# Side-chain substitutions in a minibinder against an Actinomycetes flavodoxin family protein

The target was a flavodoxin family protein from Actinomycetes.

Target sequence: MDAVIVYESSFGNTATIARAIGDGIARHMPVRVVSVDDPAAVRGQDPDTLVVVGGPTHAFSMSRPQTRDDAEKRGAPHEGTGIREWIGTLPADGGGRYATFDTRINGVRHLPGSAARAAERALRRRGLRTVGSAESFYVADTEGPLLPDEEARARAWGEHLAEAVEEMRGR

Starting binder sequence: QYPKMNYKEAQEFVDIILSPKISAEYVAKNQDLVNSMIFFVLENGRDILKELVPDDPDLLEDFLDFVEDYLEQ

Predicted starting complex, target first:
């Protein structure tokens, strides 16, 4: 049983969270952490593969070309694609068990608008199976930093996801 | 509790929130407008979004997801 984390990051905070989630999963199974821009971004075909998808919340959802261009004007690296486009490439009869996460500004944590929830809905609309609930990790401001303890929370969440998938196998 | 929004104001809000200049900071500072827009959609039906959002499947999907996220809270 293997895991893969596919992430998008504008300012590095989501990449940091993705790596922390990977550290938690690695205690249970082999895991790869790959950027959505990497041509080797993996599509799961095994029914038991844990697939974790994450990106920053841009305004109220997953990034769009226009919001990625705006982030670039603020100093983010140029990124040609996001998790929205990546999810759109997934085969309808694909395998895997999906979980979603995002990074969000703490000041909006009590409002609707989450890339993780949007990604979760997009996956479910494609008929893909989800495990757990969409999870948010918080930054102080648009460019960061992550709030204290968010990396530790991400590691714990990754470990929880891996345990949940192992329990589904009954071994 | 939230200011009532008419159709012209809803159109202006969509133009702002979906523009390339919008940010999470804008949303955080304008929470009352966000809530007013959600109530406008609920009062007029979700099909009003097809009139307000440009004919772009990604933008329409974002708004539908946003409304659904609110309803799940």
């Amino acid at each position: 049983m293997d895991a893969v984390i596919v992430y998008e990051s504008s300012f590095g905070n989501t990449a940091t969270i993705a790596r922390a989630i990977g550290d938690g999963i690695a205690r249970h199974m082999p895991v790869r952490v790959v950027s959505v821009d990497d041509p080797a971004a993996v599509r799961g075909q095994d029914p038991d593969t844990l697939v974790v998808v994450g990106g920053p919340t841009h305004a109220f959802s997953m990034s769009r070309p226009q919001t990625r261009d705006d982030a670039e004007k603020r100093g983010a690296p140029h990124e040609g694609t996001g998790i929205r486009e990546w999810i759109g490439t997934l085969p309808a009869d694909g395998g895997g068990r999906y979980a979603t996460f995002d990074t969000r500004i703490n000041g909006v944590r009590h409002l609707p608008g989450s890339a993780a929830r949007a990604a979760e809905r997009a996956l479910r609309r494609r008929g893909l199976r989800t495990v757990g609930s969409a999870e948010s990790f918080y930054v102080a401001d648009t460019e960061g930093p992550l709030l204290p303890d968010e990396e530790a929370r991400a590691r714990a969440w990754g470990e929880h996801l891996a345990e949940a998938v192992e329990e589904m196998r009954g071994r | 509790q939230y200011p009532k929004m008419n159709y012209k104001e809803a159109q202006e809000f969509v133009d702002i929130i979906l523009s390339p200049k919008i940010s999470a900071e804008y949303v955080a500072k304008n929470q009352d407008l966000v809530n007013s827009m959600i109530f406008f959609v609920l009062e007029n039906g979700r099909d009003i979004l097809k009139e307000l959002v440009p004919d772009d499947p990604d933008l329409l999907e974002d708004f539908l997801d946003f409304v659904e996220d609110y309803l799940e809270q």

All structures and effects on binding described here were computed, and would need to be confirmed by experiment.

## 1. Position 73

The first candidate changed Q to S at position 73 of the binder and was predicted to be neutral. This terminal glutamine had only grazed the target's H110, L111 and P112, and serine made no lasting contact, so there was probably little to lose. The starting design remained the current lead.

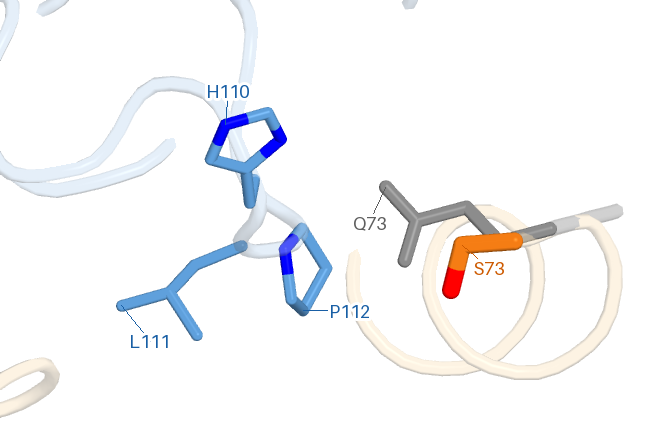
Q to S at binder position 73, with the old side chain in gray, the new one in orange and target residues H110, L111 and P112 in blue. Dashes in these pictures mark polar contacts in a single prediction; the text follows the consensus of the predictions, so the two can differ.

## 2. Position 31

Substituting Q to V at position 31, in the binder's third helix, scored level with the current lead. Glutamine had hydrogen-bonded to the backbone of target G107 and rested against target L111. Valine kept only the L111 contact, which suggested that the hydrogen bond was dispensable.

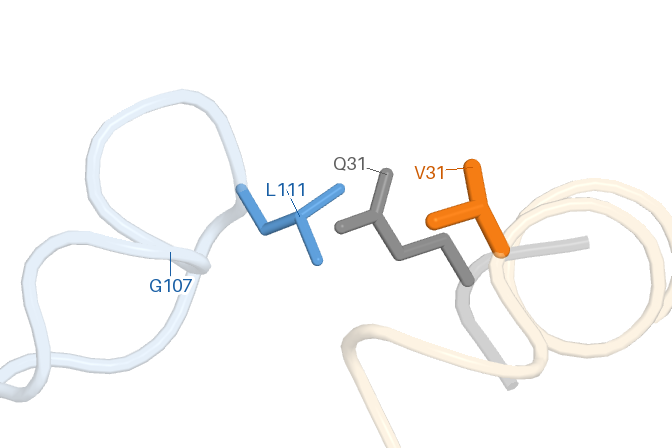
Q to V at binder position 31, beside target G107 and L111.

## 3. Positions 59 and 66

Two substitutions in the fifth helix, L to E at position 59 and F to V at position 66, were together predicted to be deleterious. Leucine had lain against target R64, and phenylalanine against target F60, P112 and G113. The candidate could not be placed reliably on the target. Valine may have been too small for that nonpolar patch, but its effect could not be separated from that of the new glutamate.

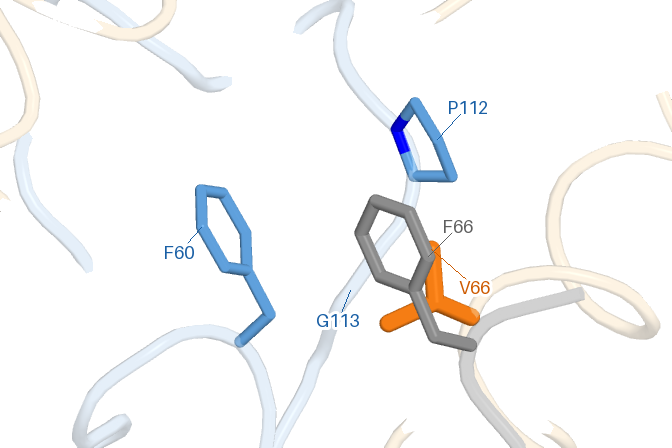
F to V at binder position 66, with target F60, P112 and G113.

## 4. Position 31

A change of Q to H at position 31 was predicted to be neutral. Like valine, histidine stayed against target L111 and gave up the hydrogen bond to target G107, again implying that this bond contributed little.

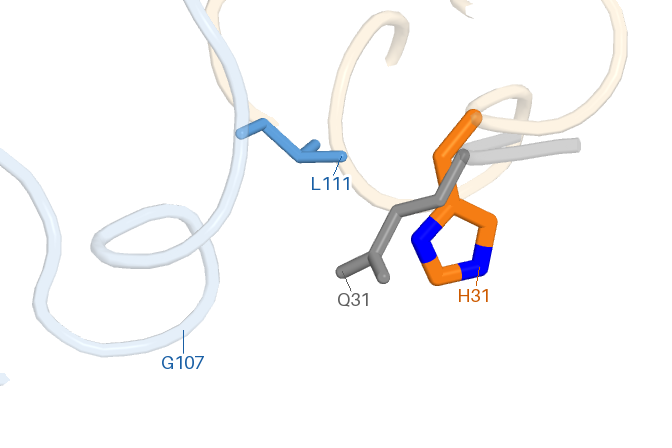
Q to H at binder position 31, near target G107 and L111.

## 5. Positions 72 and 73

The candidate with E to L at position 72 and Q to L at position 73 scored about the same as the current lead. Position 72 lost its salt bridges to target R117 and R121, while binder L73 settled against target P112. Elsewhere, binder E25 no longer lay close to the like-charged target D141. The gains and losses may have cancelled, or each may have been small.

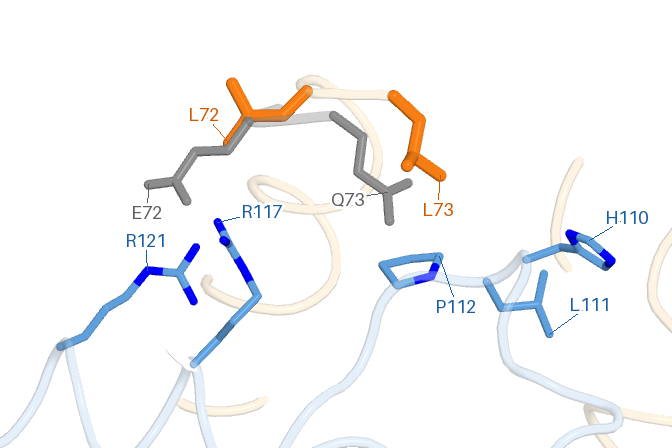
E to L at binder position 72 and Q to L at position 73, with target H110, L111, P112, R117 and R121.

## 6. Position 69

Changing D to N at position 69, in the fifth helix, scored below the current lead. Aspartate had touched target P112 and R117 and formed salt bridges with R117 and R121. No dependable pose emerged for the candidate, but because asparagine is similar in size and uncharged, the lost pairing with the arginines was the likely cause.

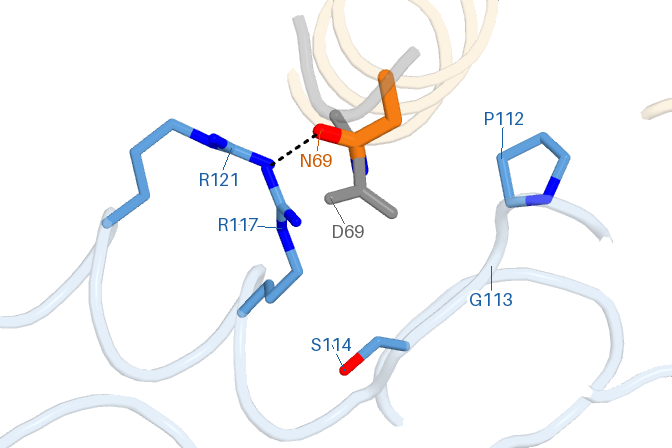
D to N at binder position 69, with target P112, G113, S114, R117 and R121.

## 7. Position 65

The substitution of D to E at position 65, also in the fifth helix, was predicted to be neutral. Glutamate preserved the salt bridge to target R125 and the packing against target R121. Its backbone hydrogen bond to R121 disappeared, as did the salt bridge from binder E72 to that residue. With the charge retained, the extra length appeared to be tolerated.

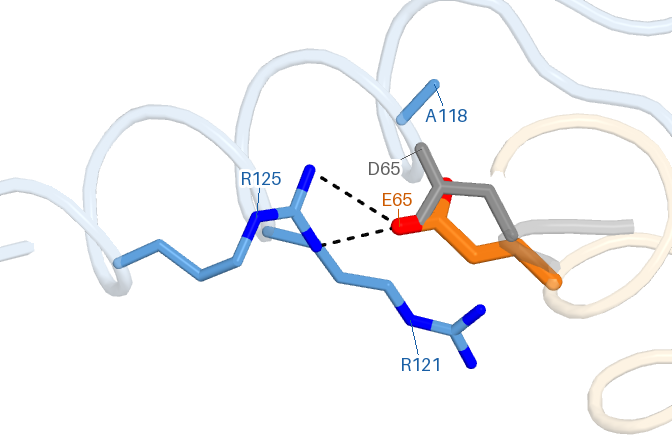
D to E at binder position 65, alongside target A118, R121 and R125.

## 8. Positions 69 and 70

Combining D to Y at position 69 with Y to I at position 70 was predicted to be deleterious. The pair removed both the acid that had engaged target R117 and R121 and the ring that had rested on target P112. The modelled complex was too uncertain to show new contacts. Loss of charge would fit the asparagine result, although either substitution could have contributed.

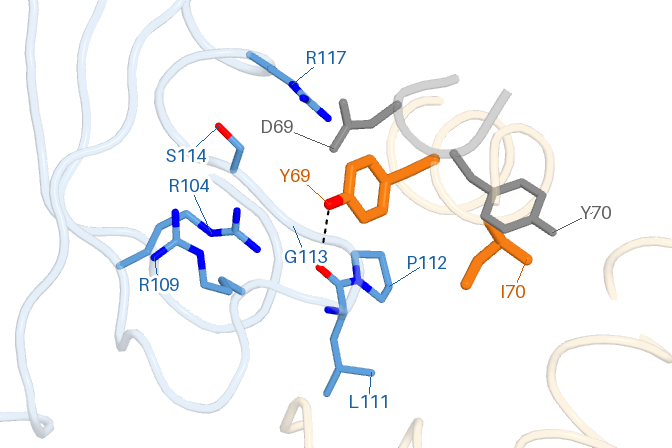
D to Y at binder position 69 and Y to I at position 70, among target residues including L111, P112 and R117.

## 9. Position 31

With Q to R at position 31, the candidate scored far above the starting design and became the current lead. Arginine lay against target L111 without the hydrogen bond to G107. Binder V34 gained contact with target P112, and binder E25 was no longer near target D141.

These contacts did not fully explain the gain: valine and histidine had also touched L111, and the two acids had also separated in the neutral fifth candidate. Arginine's length or positive charge may have mattered, although it formed no modelled salt bridge.

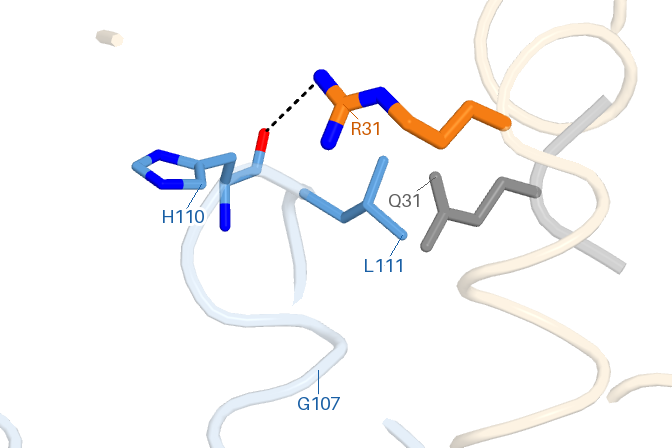
Q to R at binder position 31, with target G107, H110 and L111.

## 10. Positions 28 and 68

Adding A to L at position 28, in the second helix, and E to I at position 68, in the fifth, gave a candidate that scored below the current lead. Both positions had been peripheral, and now L28 met target L111 and I68 met target R121. However, binder R31 lost its contact with L111, and binder I17 and L18 left target F60. The new packing may have displaced more useful interactions.

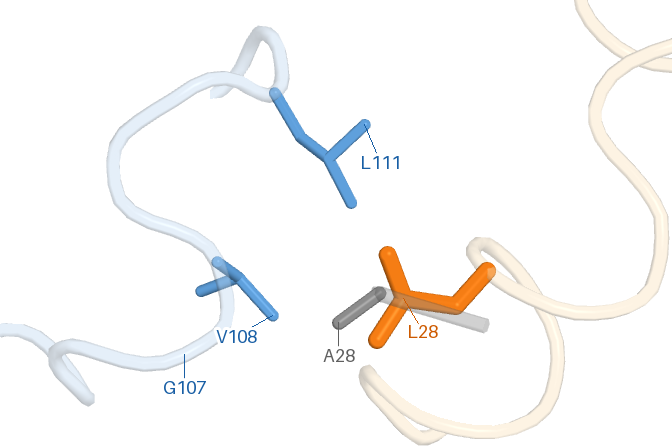
A to L at binder position 28, near target G107, V108 and L111.

## 11. Position 35

In the third helix, N to Y at position 35 was predicted to be strongly deleterious. Asparagine had made no persistent contact, whereas tyrosine reached target L111. Binder V34 meanwhile lost target P112, and binder D58 approached the like-charged target E85. The bulky ring may have disturbed the fit of the surrounding interface.

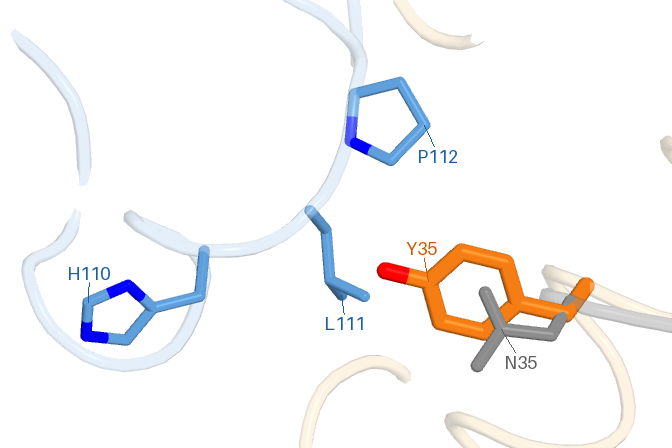
N to Y at binder position 35, with target H110, L111 and P112.

## 12. Positions 20 and 63

A candidate carrying P to Q at position 20, in a loop, and F to K at position 63, in the fifth helix, scored far below the current lead. Proline had contacted target D70, with a backbone hydrogen bond to target R74, and phenylalanine had packed against target F60. No reliable binding arrangement was predicted. A charged lysine plausibly suited that aromatic surface poorly, but the loop substitution could also have been responsible.

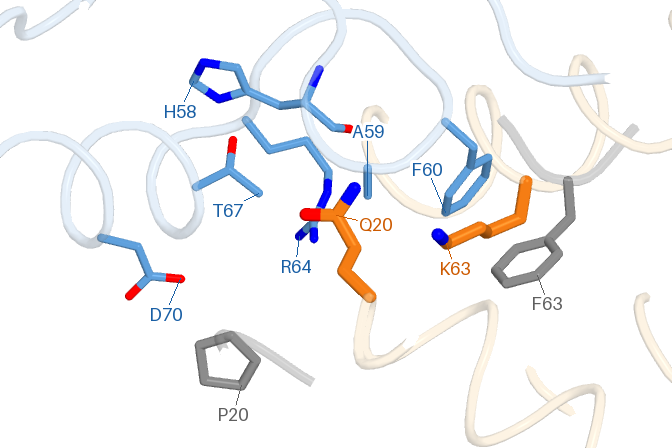
P to Q at binder position 20 and F to K at position 63, laid onto the earlier design's pose, with target residues including F60, R64 and D70.

## 13. Positions 61 and 70

Together, E to A at position 61 and Y to F at position 70 were predicted to be strongly deleterious. Alanine lost glutamate's packing and salt bridge with target R125, while phenylalanine kept tyrosine's contact with target P112. Binder L18 and V34 also lost their respective contacts with target F60 and P112. The loss at R125 was a plausible cause, though a role for the tyrosine hydroxyl could not be excluded.

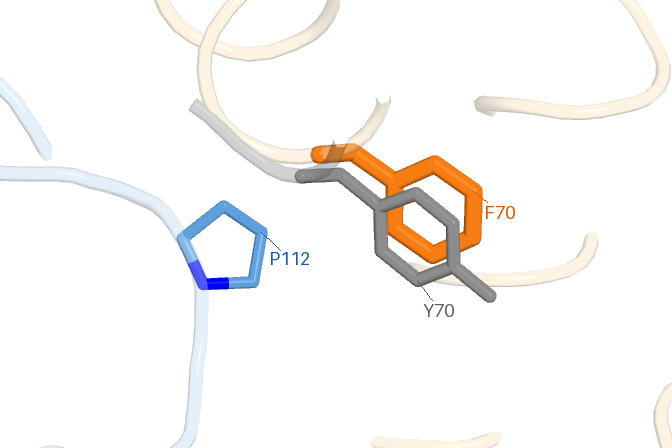
Y to F at binder position 70, beside target P112.

## 14. Positions 18 and 61

The pairing of L to G at position 18, in the first helix, with E to Q at position 61 scored above the current lead and replaced it. Position 18 exchanged packing against target F60 for a backbone hydrogen bond to target R64, and the adjoining binder loop gained contacts with target A59, Q66 and T67. Glutamine still lay against target R125, without the salt bridge. That charge pair therefore seemed inessential, although neither substitution could be credited alone.

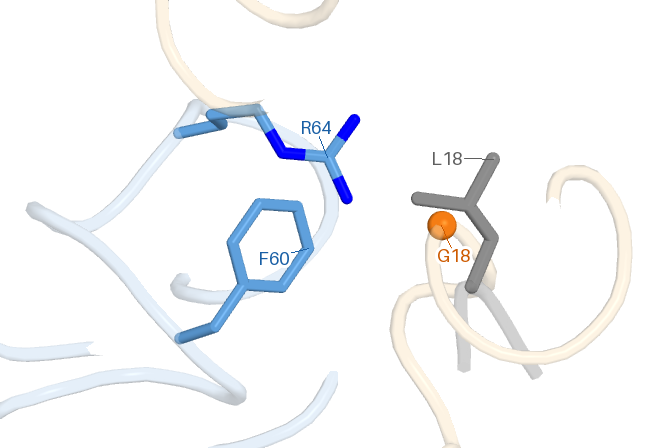
L to G at binder position 18, with target F60 and R64.

## 15. Position 61

On its own, Q to L at position 61 scored far below the current lead. Leucine only brushed target R125, against which glutamine had packed, and binder L59 lost contact with target F60 while binder I17 regained it. Consistent with the alanine-containing candidate, this suggested that position 61 needed a long polar side chain able to lie along the arginine.

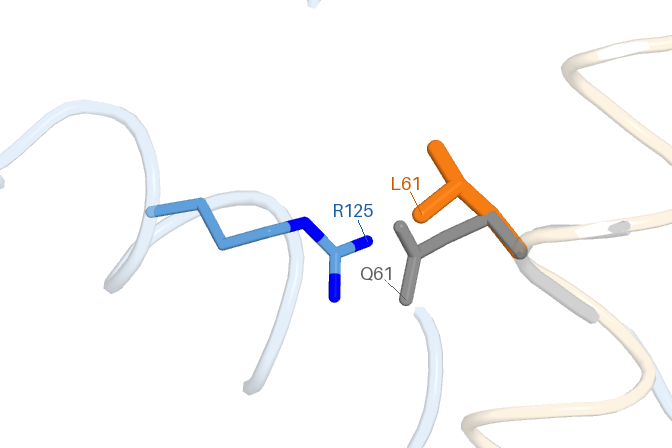
Q to L at binder position 61, next to target R125.

## 16. Position 66

The substitution of F to L at position 66 was predicted to be beneficial and was carried forward. Leucine kept the contacts with target F60 and P112 but not G113, and the binder shifted. Binder I17 gained packing against F60 and a backbone hydrogen bond to target R64, while binder G18 lost its own bond to R64. Leucine may have allowed better seating while still covering the patch, which the shorter valine, tested only in a pair, perhaps could not.

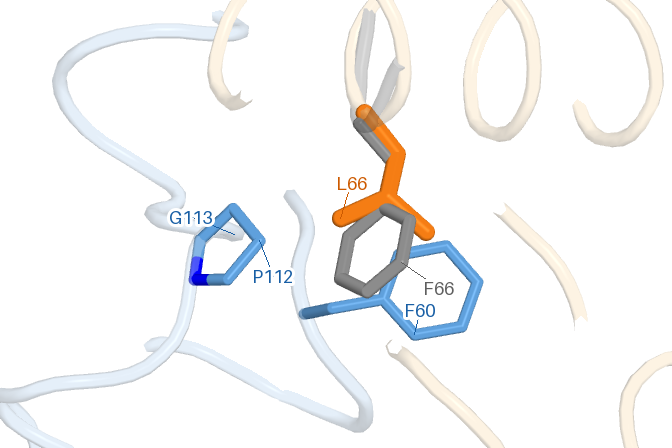
F to L at binder position 66, with target F60, P112 and G113.

## 17. Positions 20 and 24

With P to G at position 20 and A to T at position 24, the candidate scored above the current lead and succeeded it. In the second helix, alanine's backbone hydrogen bond to target D70 gave way to a threonine that hydrogen-bonded to the backbone of target A59 and touched target I105. Position 20 remained peripheral, but binder G18 and I22 gained backbone hydrogen bonds to target R64 and D70, respectively. A more flexible loop, the added hydroxyl or both may have helped.

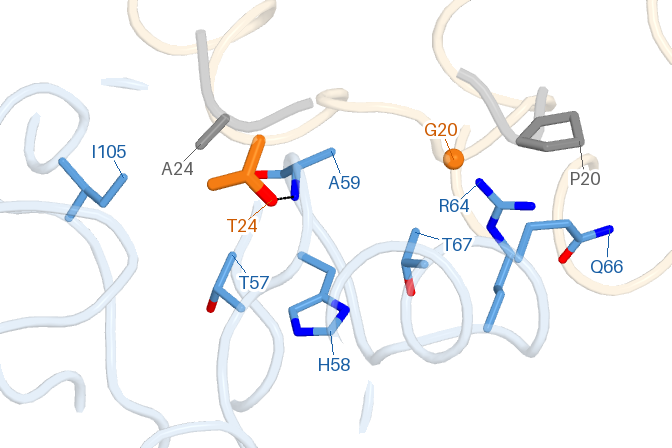
A to T at binder position 24 and P to G at position 20, with the old binder laid onto the new pose and target residues including A59, R64 and I105.

## The resulting design and its interface

The seventeenth candidate was the best overall, scoring far above the starting design with a confidently predicted interface. It differed from the start in carrying G18, G20, T24, R31, Q61 and L66.

Final binder sequence: QYPKMNYKEAQEFVDIIGSGKISTEYVAKNRDLVNSMIFFVLENGRDILKELVPDDPDLLQDFLDLVEDYLEQ

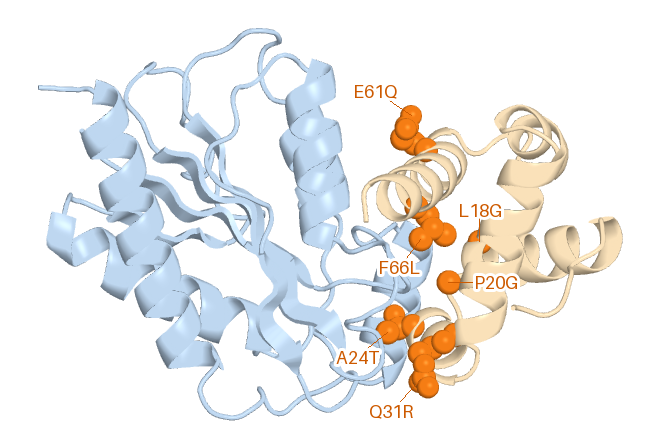
The whole final complex, with the target in pale blue, the binder in pale orange and side chains that differ from the start as orange spheres.

The predictions favored nonpolar cover for the target's F60 and P112. Binder I17, F63 and L66 met F60, while binder I38, L66 and Y70 met P112, with leucine preferred to phenylalanine at position 66. Against target V108 and L111, arginine at binder position 31 was strongly favored over glutamine, valine and histidine.

Facing the target's arginines, the favored side chains were largely acidic or polar. Binder D69 paired with target R117 and R121 and appeared to need its charge, whereas E72 seemed more dispensable. Position 65 accepted either acid opposite target R125, and position 61 was best served by glutamine or glutamate. Binder D62 paired with target R84 but was never varied. Glycines at positions 18 and 20 and threonine at 24 accompanied hydrogen bonds to target A59, R64 and D70, though each was tested only in a pair.

The predictions argued against removing the charge at binder position 69, placing leucine at 61 or adding tyrosine at 35. Less certainly, because they came from paired substitutions, they also disfavored lysine at 63, valine at 66 and larger nonpolar residues at 28 and 68, where new contacts came at the expense of existing ones.